Binding a response regulatory domain with a 94-residue minibinder

The target, a response regulatory domain-containing protein from unclassified Bacteroidota: MDSMINIVLIDQHTTYRESLKTVLEQIDGFHVVQDSSDGNWANAIADIPIHLMIIDGSMGKEECTRMIKHAITKWKSIKTLILAMYREELEYDYGKAEVMLKSSVKREFEEKIKKMMTAQKDCLSH

The starting binder: GRYIRFEVDAESDEVFVVSRDVPLDPSLSRVRDVGGGPLVRRLSGGRLRLEVEKSFLEDLEDEEELDPVEVDMRLLAVVDAARRAAAELPVEED

Backbone model:
Amino acid sequence: MDSMINIVLIDQHTTYRESLKTVLEQIDGFHVVQDSSDGNWANAIADIPIHLMIIDGSMGKEECTRMIKHAITKWKSIKTLILAMYREELEYDYGKAEVMLKSSVKREFEEKIKKMMTAQKDCLSH
Amino acid sequence: GRYIRFEVDAESDEVFVVSRDVPLDPSLSRVRDVGGGPLVRRLSGGRLRLEVEKSFLEDLEDEEELDPVEVDMRLLAVVDAARRAAAELPVEED
């Protein structure tokens, strides 16, 4: 039970979203507690801590930013990962949110997410 | 050949393997950099021909084949990018 990472996944492309959920749940300690096609997900989640929100970047910067701000009101330490369609979007500025390609392999998702969960607050990356 | 050719239906997520062993075709258009370098050709009726390197089916760092759900996930992401990129391409005749 320790080191569990609870994930919310938001992506309008149902088939991709279902495939990514399956891939993520193959990783020890990862649990996708909710997946949704839109931003109405937060009203349905029981009292469980959420550590990571993965958002499809094609929804647009304004919508992604709105969802991030909303999530922080409920989970102060929630991390955010934006899924980019094109490699050039990896340099797009989402503030503290991280960005990675939708076409990444499972190992890349695992490595990125684990880094996000151990970064910063504990000054591990200095 | 080092490529796998898929055809993508105009209106669905269905991806069909057309050939598992095609050579590099230098006339194909590259999709904007989506990680993995897929090649695309716009076909009539809104269909797409998508070609990926066989290494797209592997984790290059581990040199292991991806399982089917990872392949599906990656192909679906590339198809979305290819459809967006293909809007500017001429229609090719087969």

The site centres on a nonpolar patch formed by target Tyr16, Leu20, Val23 and Phe109, against which the binder's helix sets Met73. Binder loops reach two flanking stretches of the target, Met85 to Glu88 and Ser103 to Arg107. All structures and binding effects here are inferred by computation, not observed. Each candidate is made from the working design, the best so far.

The first candidate combines Leu66Ala, Val69Met, Asp80Ser and Arg84Tyr, and is predicted to destabilize the complex greatly. Binder Leu66 had rested on target Val105, while the three helix residues met target Val23, His13 and Tyr86, among others. No reliable pose emerges, so the damage cannot be traced to one edit.

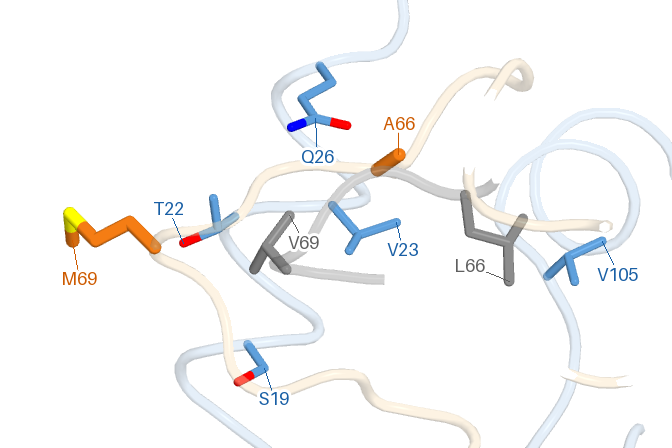
Val69Met and Leu66Ala near target Ser19, Thr22, Val23 and Val105, with old side chains gray, new ones orange and target residues blue. Only one of the repeated predictions is pictured each time, with dashes for its possible hydrogen bonds; a bond that most other predictions lack is treated as absent in the text.

For Asp33Pro, Glu61Lys, Asp67Glu and Glu70Asp together, predicted affinity is severely compromised. Proline, which has no amide hydrogen, loses the backbone hydrogen bond to target Arg87, and the charge reversal at 61 removes a salt bridge to target Arg107. These losses plausibly outweigh a new bridge from binder Glu67 to target Lys106, whose backbone binder Asp70 still holds.

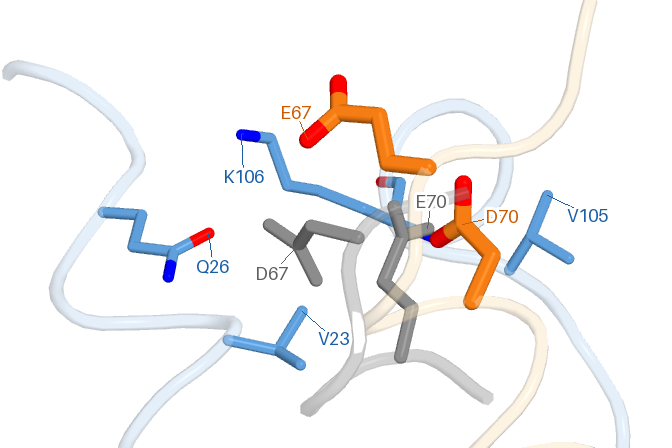
Glu70Asp and Asp67Glu beside target Gln26, Val105 and Lys106.

Under Asp59Ile, Leu66Ser, Asp67Gln and Val69Phe, interaction is expected to be strongly disfavoured. The edits remove an acid paired with target Arg107, alter the partners of target Val105 and Gln26, and add bulk by target Val23. Without a trustworthy pose, their separate effects are unknown.

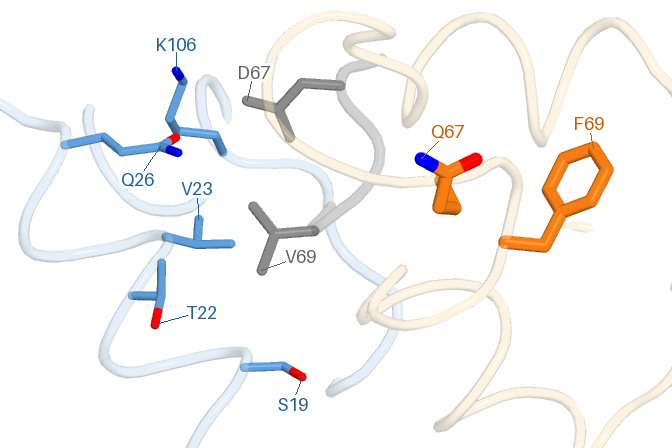
Val69Phe and Asp67Gln beside target Thr22, Val23, Gln26 and Lys106.

Following Asp33Leu alone, the modelled complex is much less stable. Binder Asp33 had bonded backbone to backbone with target Arg87. Leucine could in principle do the same, yet the binder finds no definite placement, which suggests that the side chain matters too.

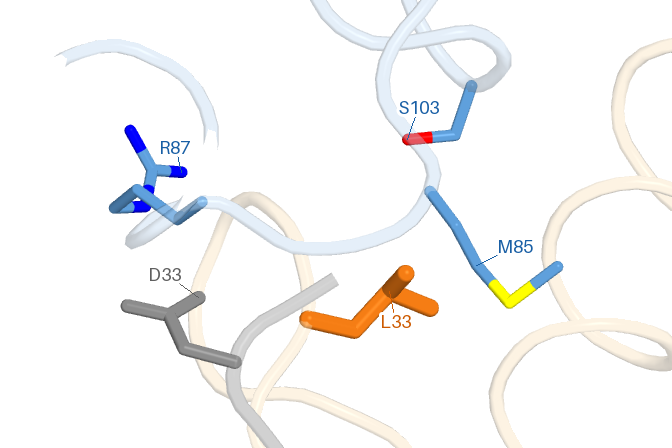
Asp33Leu near target Met85, Arg87 and Ser103.

Ser29Ala is predicted to stabilize the complex, and this candidate becomes the working design. Neither side chain at this loop position touches the target steadily, and elsewhere a contact with target Ser19 and a hydrogen bond to target Tyr86 lapse. The contacts do not explain the gain.

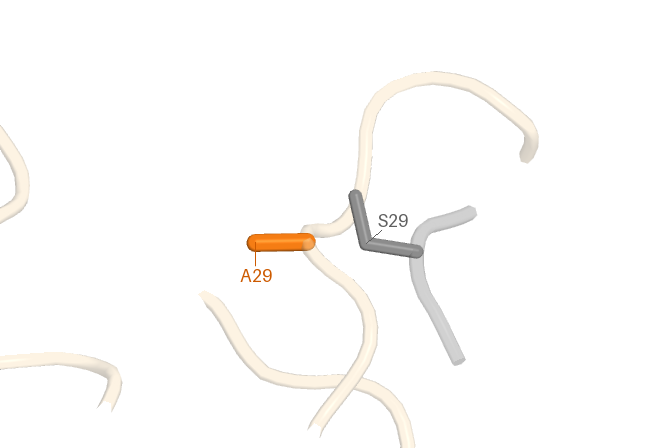
Ser29Ala, with no target residue near enough to draw.

With Asp80Asn, computed affinity is compromised. In the working design this helix residue lies against target Met85, whereas the neutral amide lies against target His13. Binder Asp13 and Leu76 both lose hold of that histidine, a possible cost.

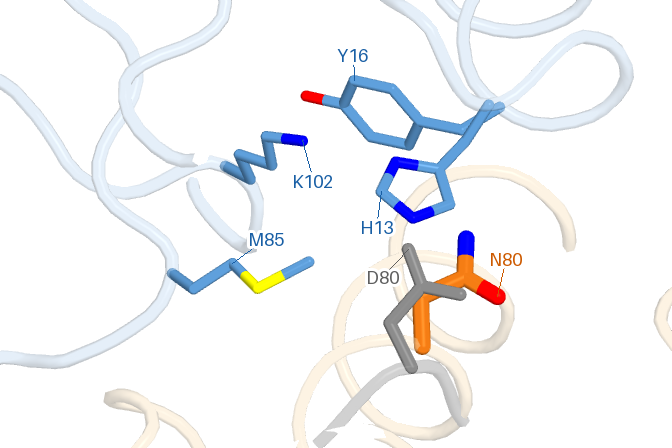
Asp80Asn among target His13, Tyr16, Met85 and Lys102.

Under Leu28Ala, Val34Ala, Asp80Asn and Arg84Glu, interaction is predicted to be favoured, and all four edits are carried forward. Position 84 trades packing against target Met85 for a hydrogen bond to target Tyr86, and binder Asp67 gains a salt bridge to target Lys106. Binder Ala34 keeps the valine's contacts, while position 28 stays off the interface. Since Asp80Asn alone was unfavourable and the same target His13 contacts lapse here, the benefit probably depends on one or more of its companions.

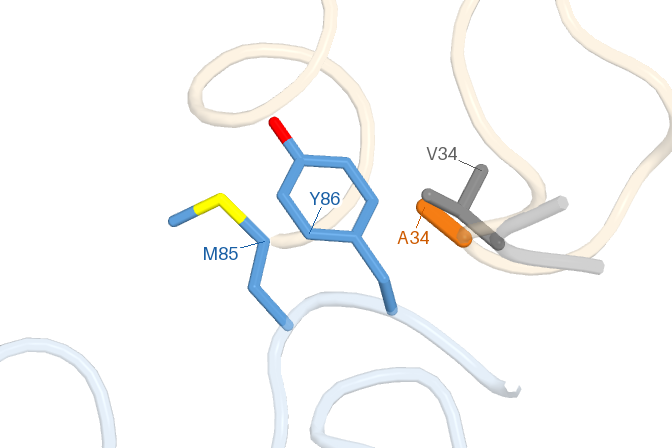
Val34Ala beside target Met85 and Tyr86.

Following Asp33Leu in this new background, the computed complex is far less stable. The aspartate now offers target Arg87 a salt bridge as well as the backbone bond, and leucine keeps neither. Its binder neighbours suffer too: Arg32 leaves target Tyr86 and Glu88, and Ala34 loses its backbone bond to target Ser103. Asp33 appears to anchor this stretch of loop.

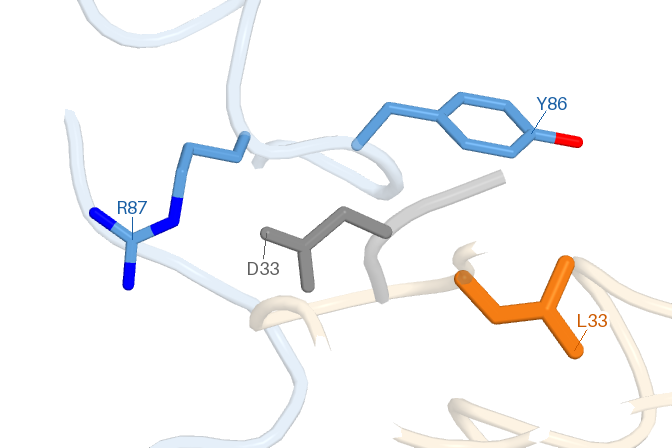
Asp33Leu beside target Tyr86 and Arg87.

Asp59Glu is expected to destabilize the complex. Although the charge is preserved, the longer side chain gives up the salt bridge to target Arg107 and only grazes target Val105. Binder Glu61 loses its bridge as well, so reach seems to matter alongside charge.

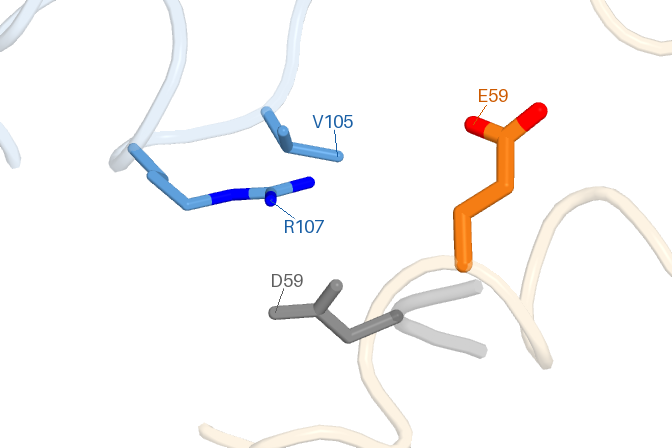
Asp59Glu near target Val105 and Arg107.

For Asp33Met, Asp62Ser, Asn80Met and Ala81Leu, predicted affinity falls steeply. Two acids that paired with target Arg87 and Arg107 disappear, and larger nonpolar groups replace helix residues facing target His13, Met85 and Tyr86. Lost charge and crowding are both possible causes, but the pose is too uncertain to decide.

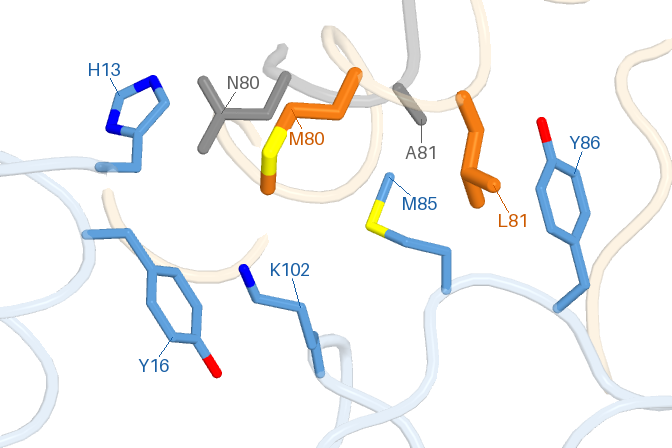
Asn80Met and Ala81Leu among target His13, Tyr16, Met85 and Tyr86.

Under Asp33Gln, Leu66Phe, Glu70Asp and Arg74Leu, modelled interaction is heavily disfavoured. Leucine cannot supply the side-chain hydrogen bond that binder Arg74 gave the backbone of target Ser103, nor can glutamine form a salt bridge with target Arg87. The other edits resize the partners of target Val105 and Lys106. No dependable pose shows which change matters most.

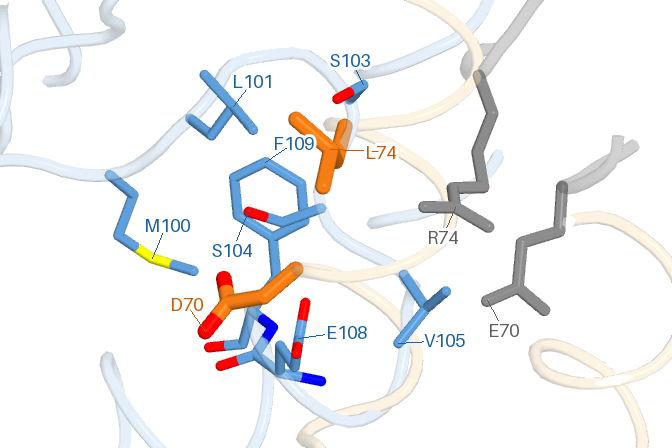
Glu70Asp and Arg74Leu near target Ser103, Ser104, Val105 and Phe109.

Following Glu61Gly, the predicted complex is much less stable. The glutamate both lay against target Arg107 and paired with its charge, whereas glycine makes no lasting contact. Binder Asp59 and Leu66 also let go of target Arg107 and Val105, as though the whole loop had loosened.

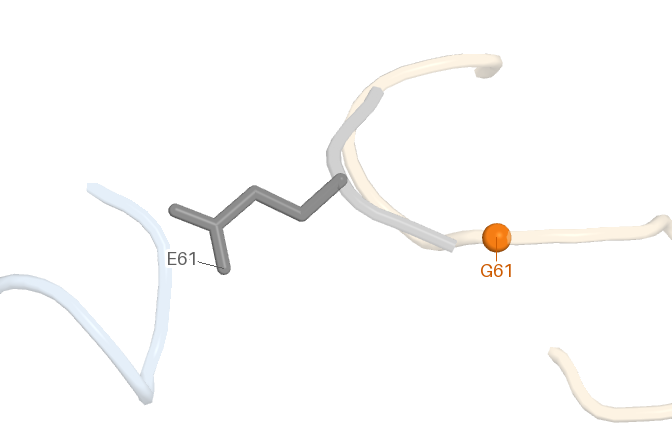
Glu61Gly, with no target residue near enough to draw.

Leu66Trp is computed to destabilize the complex. Leucine made a nonpolar contact with target Val105, but the indole finds no steady partner, and binder Asp59 and Glu61 lose their bridges to target Arg107. The ring may be too large for this loop's fit.

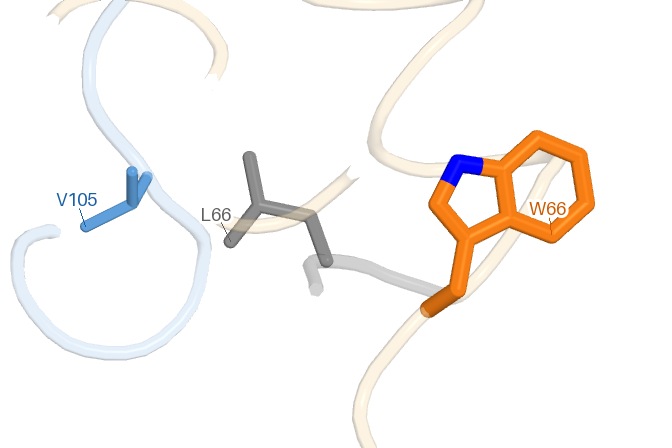
Leu66Trp beside target Val105.

With Ala34Arg, Arg74Asn, Leu76Phe and Ala81Ser, expected affinity is badly compromised. Two alanines that sat against target Tyr86 give way to polar residues, the partner of target Ser103 at 74 shortens, and the leucine against target Thr15 and Tyr16 becomes aromatic. No clear binding mode remains to separate these effects.

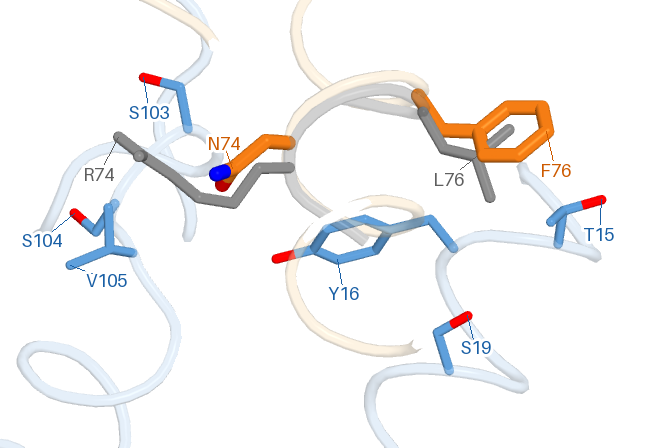
Leu76Phe and Arg74Asn near target Thr15, Tyr16, Ser103 and Val105.

Under Asp33Asn, Phe56His, Leu76Tyr and Asn80Ile, interaction is predicted to be strongly disfavoured. Binder Asn33 retains the backbone bond to target Arg87 and adds a hydrogen bond to target Glu88, but forfeits the salt bridge. Binder His56 only brushes target Ser103, where phenylalanine had rested. On the binder helix, Tyr76 keeps the old contacts and Ile80 adds target Tyr16 and Met85. The loop losses may dominate, though no edit is isolated.

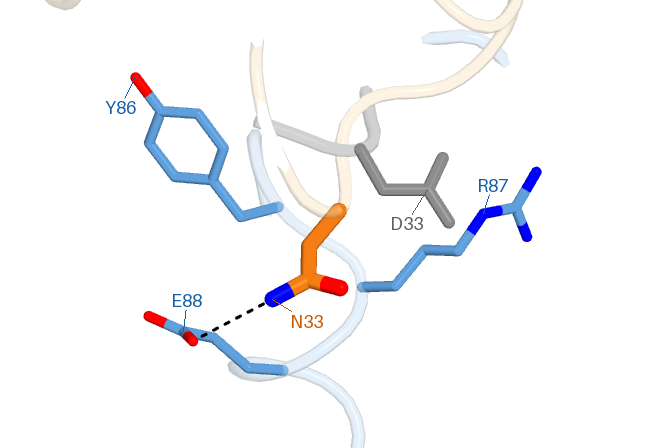
Asp33Asn beside target Tyr86, Arg87 and Glu88.

Following Arg32Phe, the modelled complex is far less stable. Phenylalanine still lies against target Tyr86 but cannot replace the salt bridge to target Glu88, and binder Ala34 slips off the tyrosine. This loop position seems to need charge as well as packing.

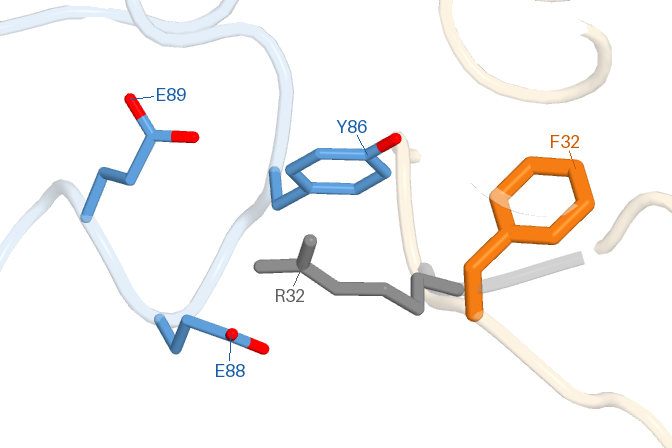
Arg32Phe beside target Tyr86, Glu88 and Glu89.

The best design overall carries Leu28Ala, Ser29Ala, Val34Ala, Asp80Asn and Arg84Glu. Its interface is modelled with confidence, and it is predicted to bind far better than the start.

Its sequence: GRYIRFEVDAESDEVFVVSRDVPLDPSAARVRDAGGGPLVRRLSGGRLRLEVEKSFLEDLEDEEELDPVEVDMRLLAVVNAAREAAAELPVEED

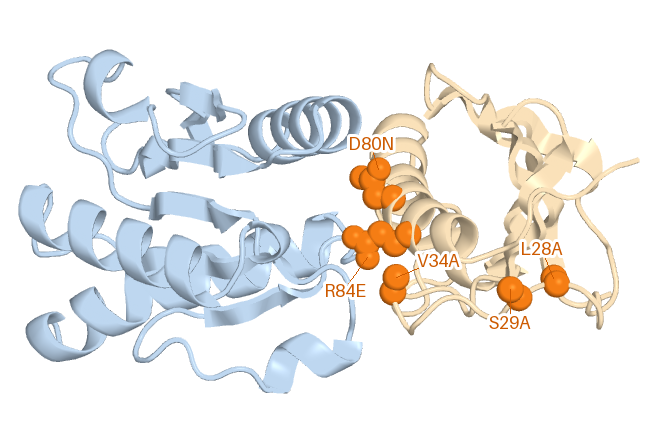
The final complex, with the target pale blue, the binder pale orange and side chains that differ from the start as orange spheres.

The predictions favour a binder whose loops complement the target's charges: Arg32 for target Glu88, Asp33 for target Arg87, and Asp59 and Glu61 for target Arg107, with a leucine at 66 for target Val105. Single edits support each of these choices. Alanine is preferred to serine at 29, while Ala28, Ala34, Asn80 and Glu84 are supported only as a set.

On the binder helix, the favoured model keeps nonpolar Val69, Met73, Leu76, Ala77 and Ala81 against the target, with Glu70 and Arg74 bonding to its backbone, although none of these is tested alone. The predictions argue against removing the loop charges, lengthening the acid at 59, or placing a bulky ring at 66.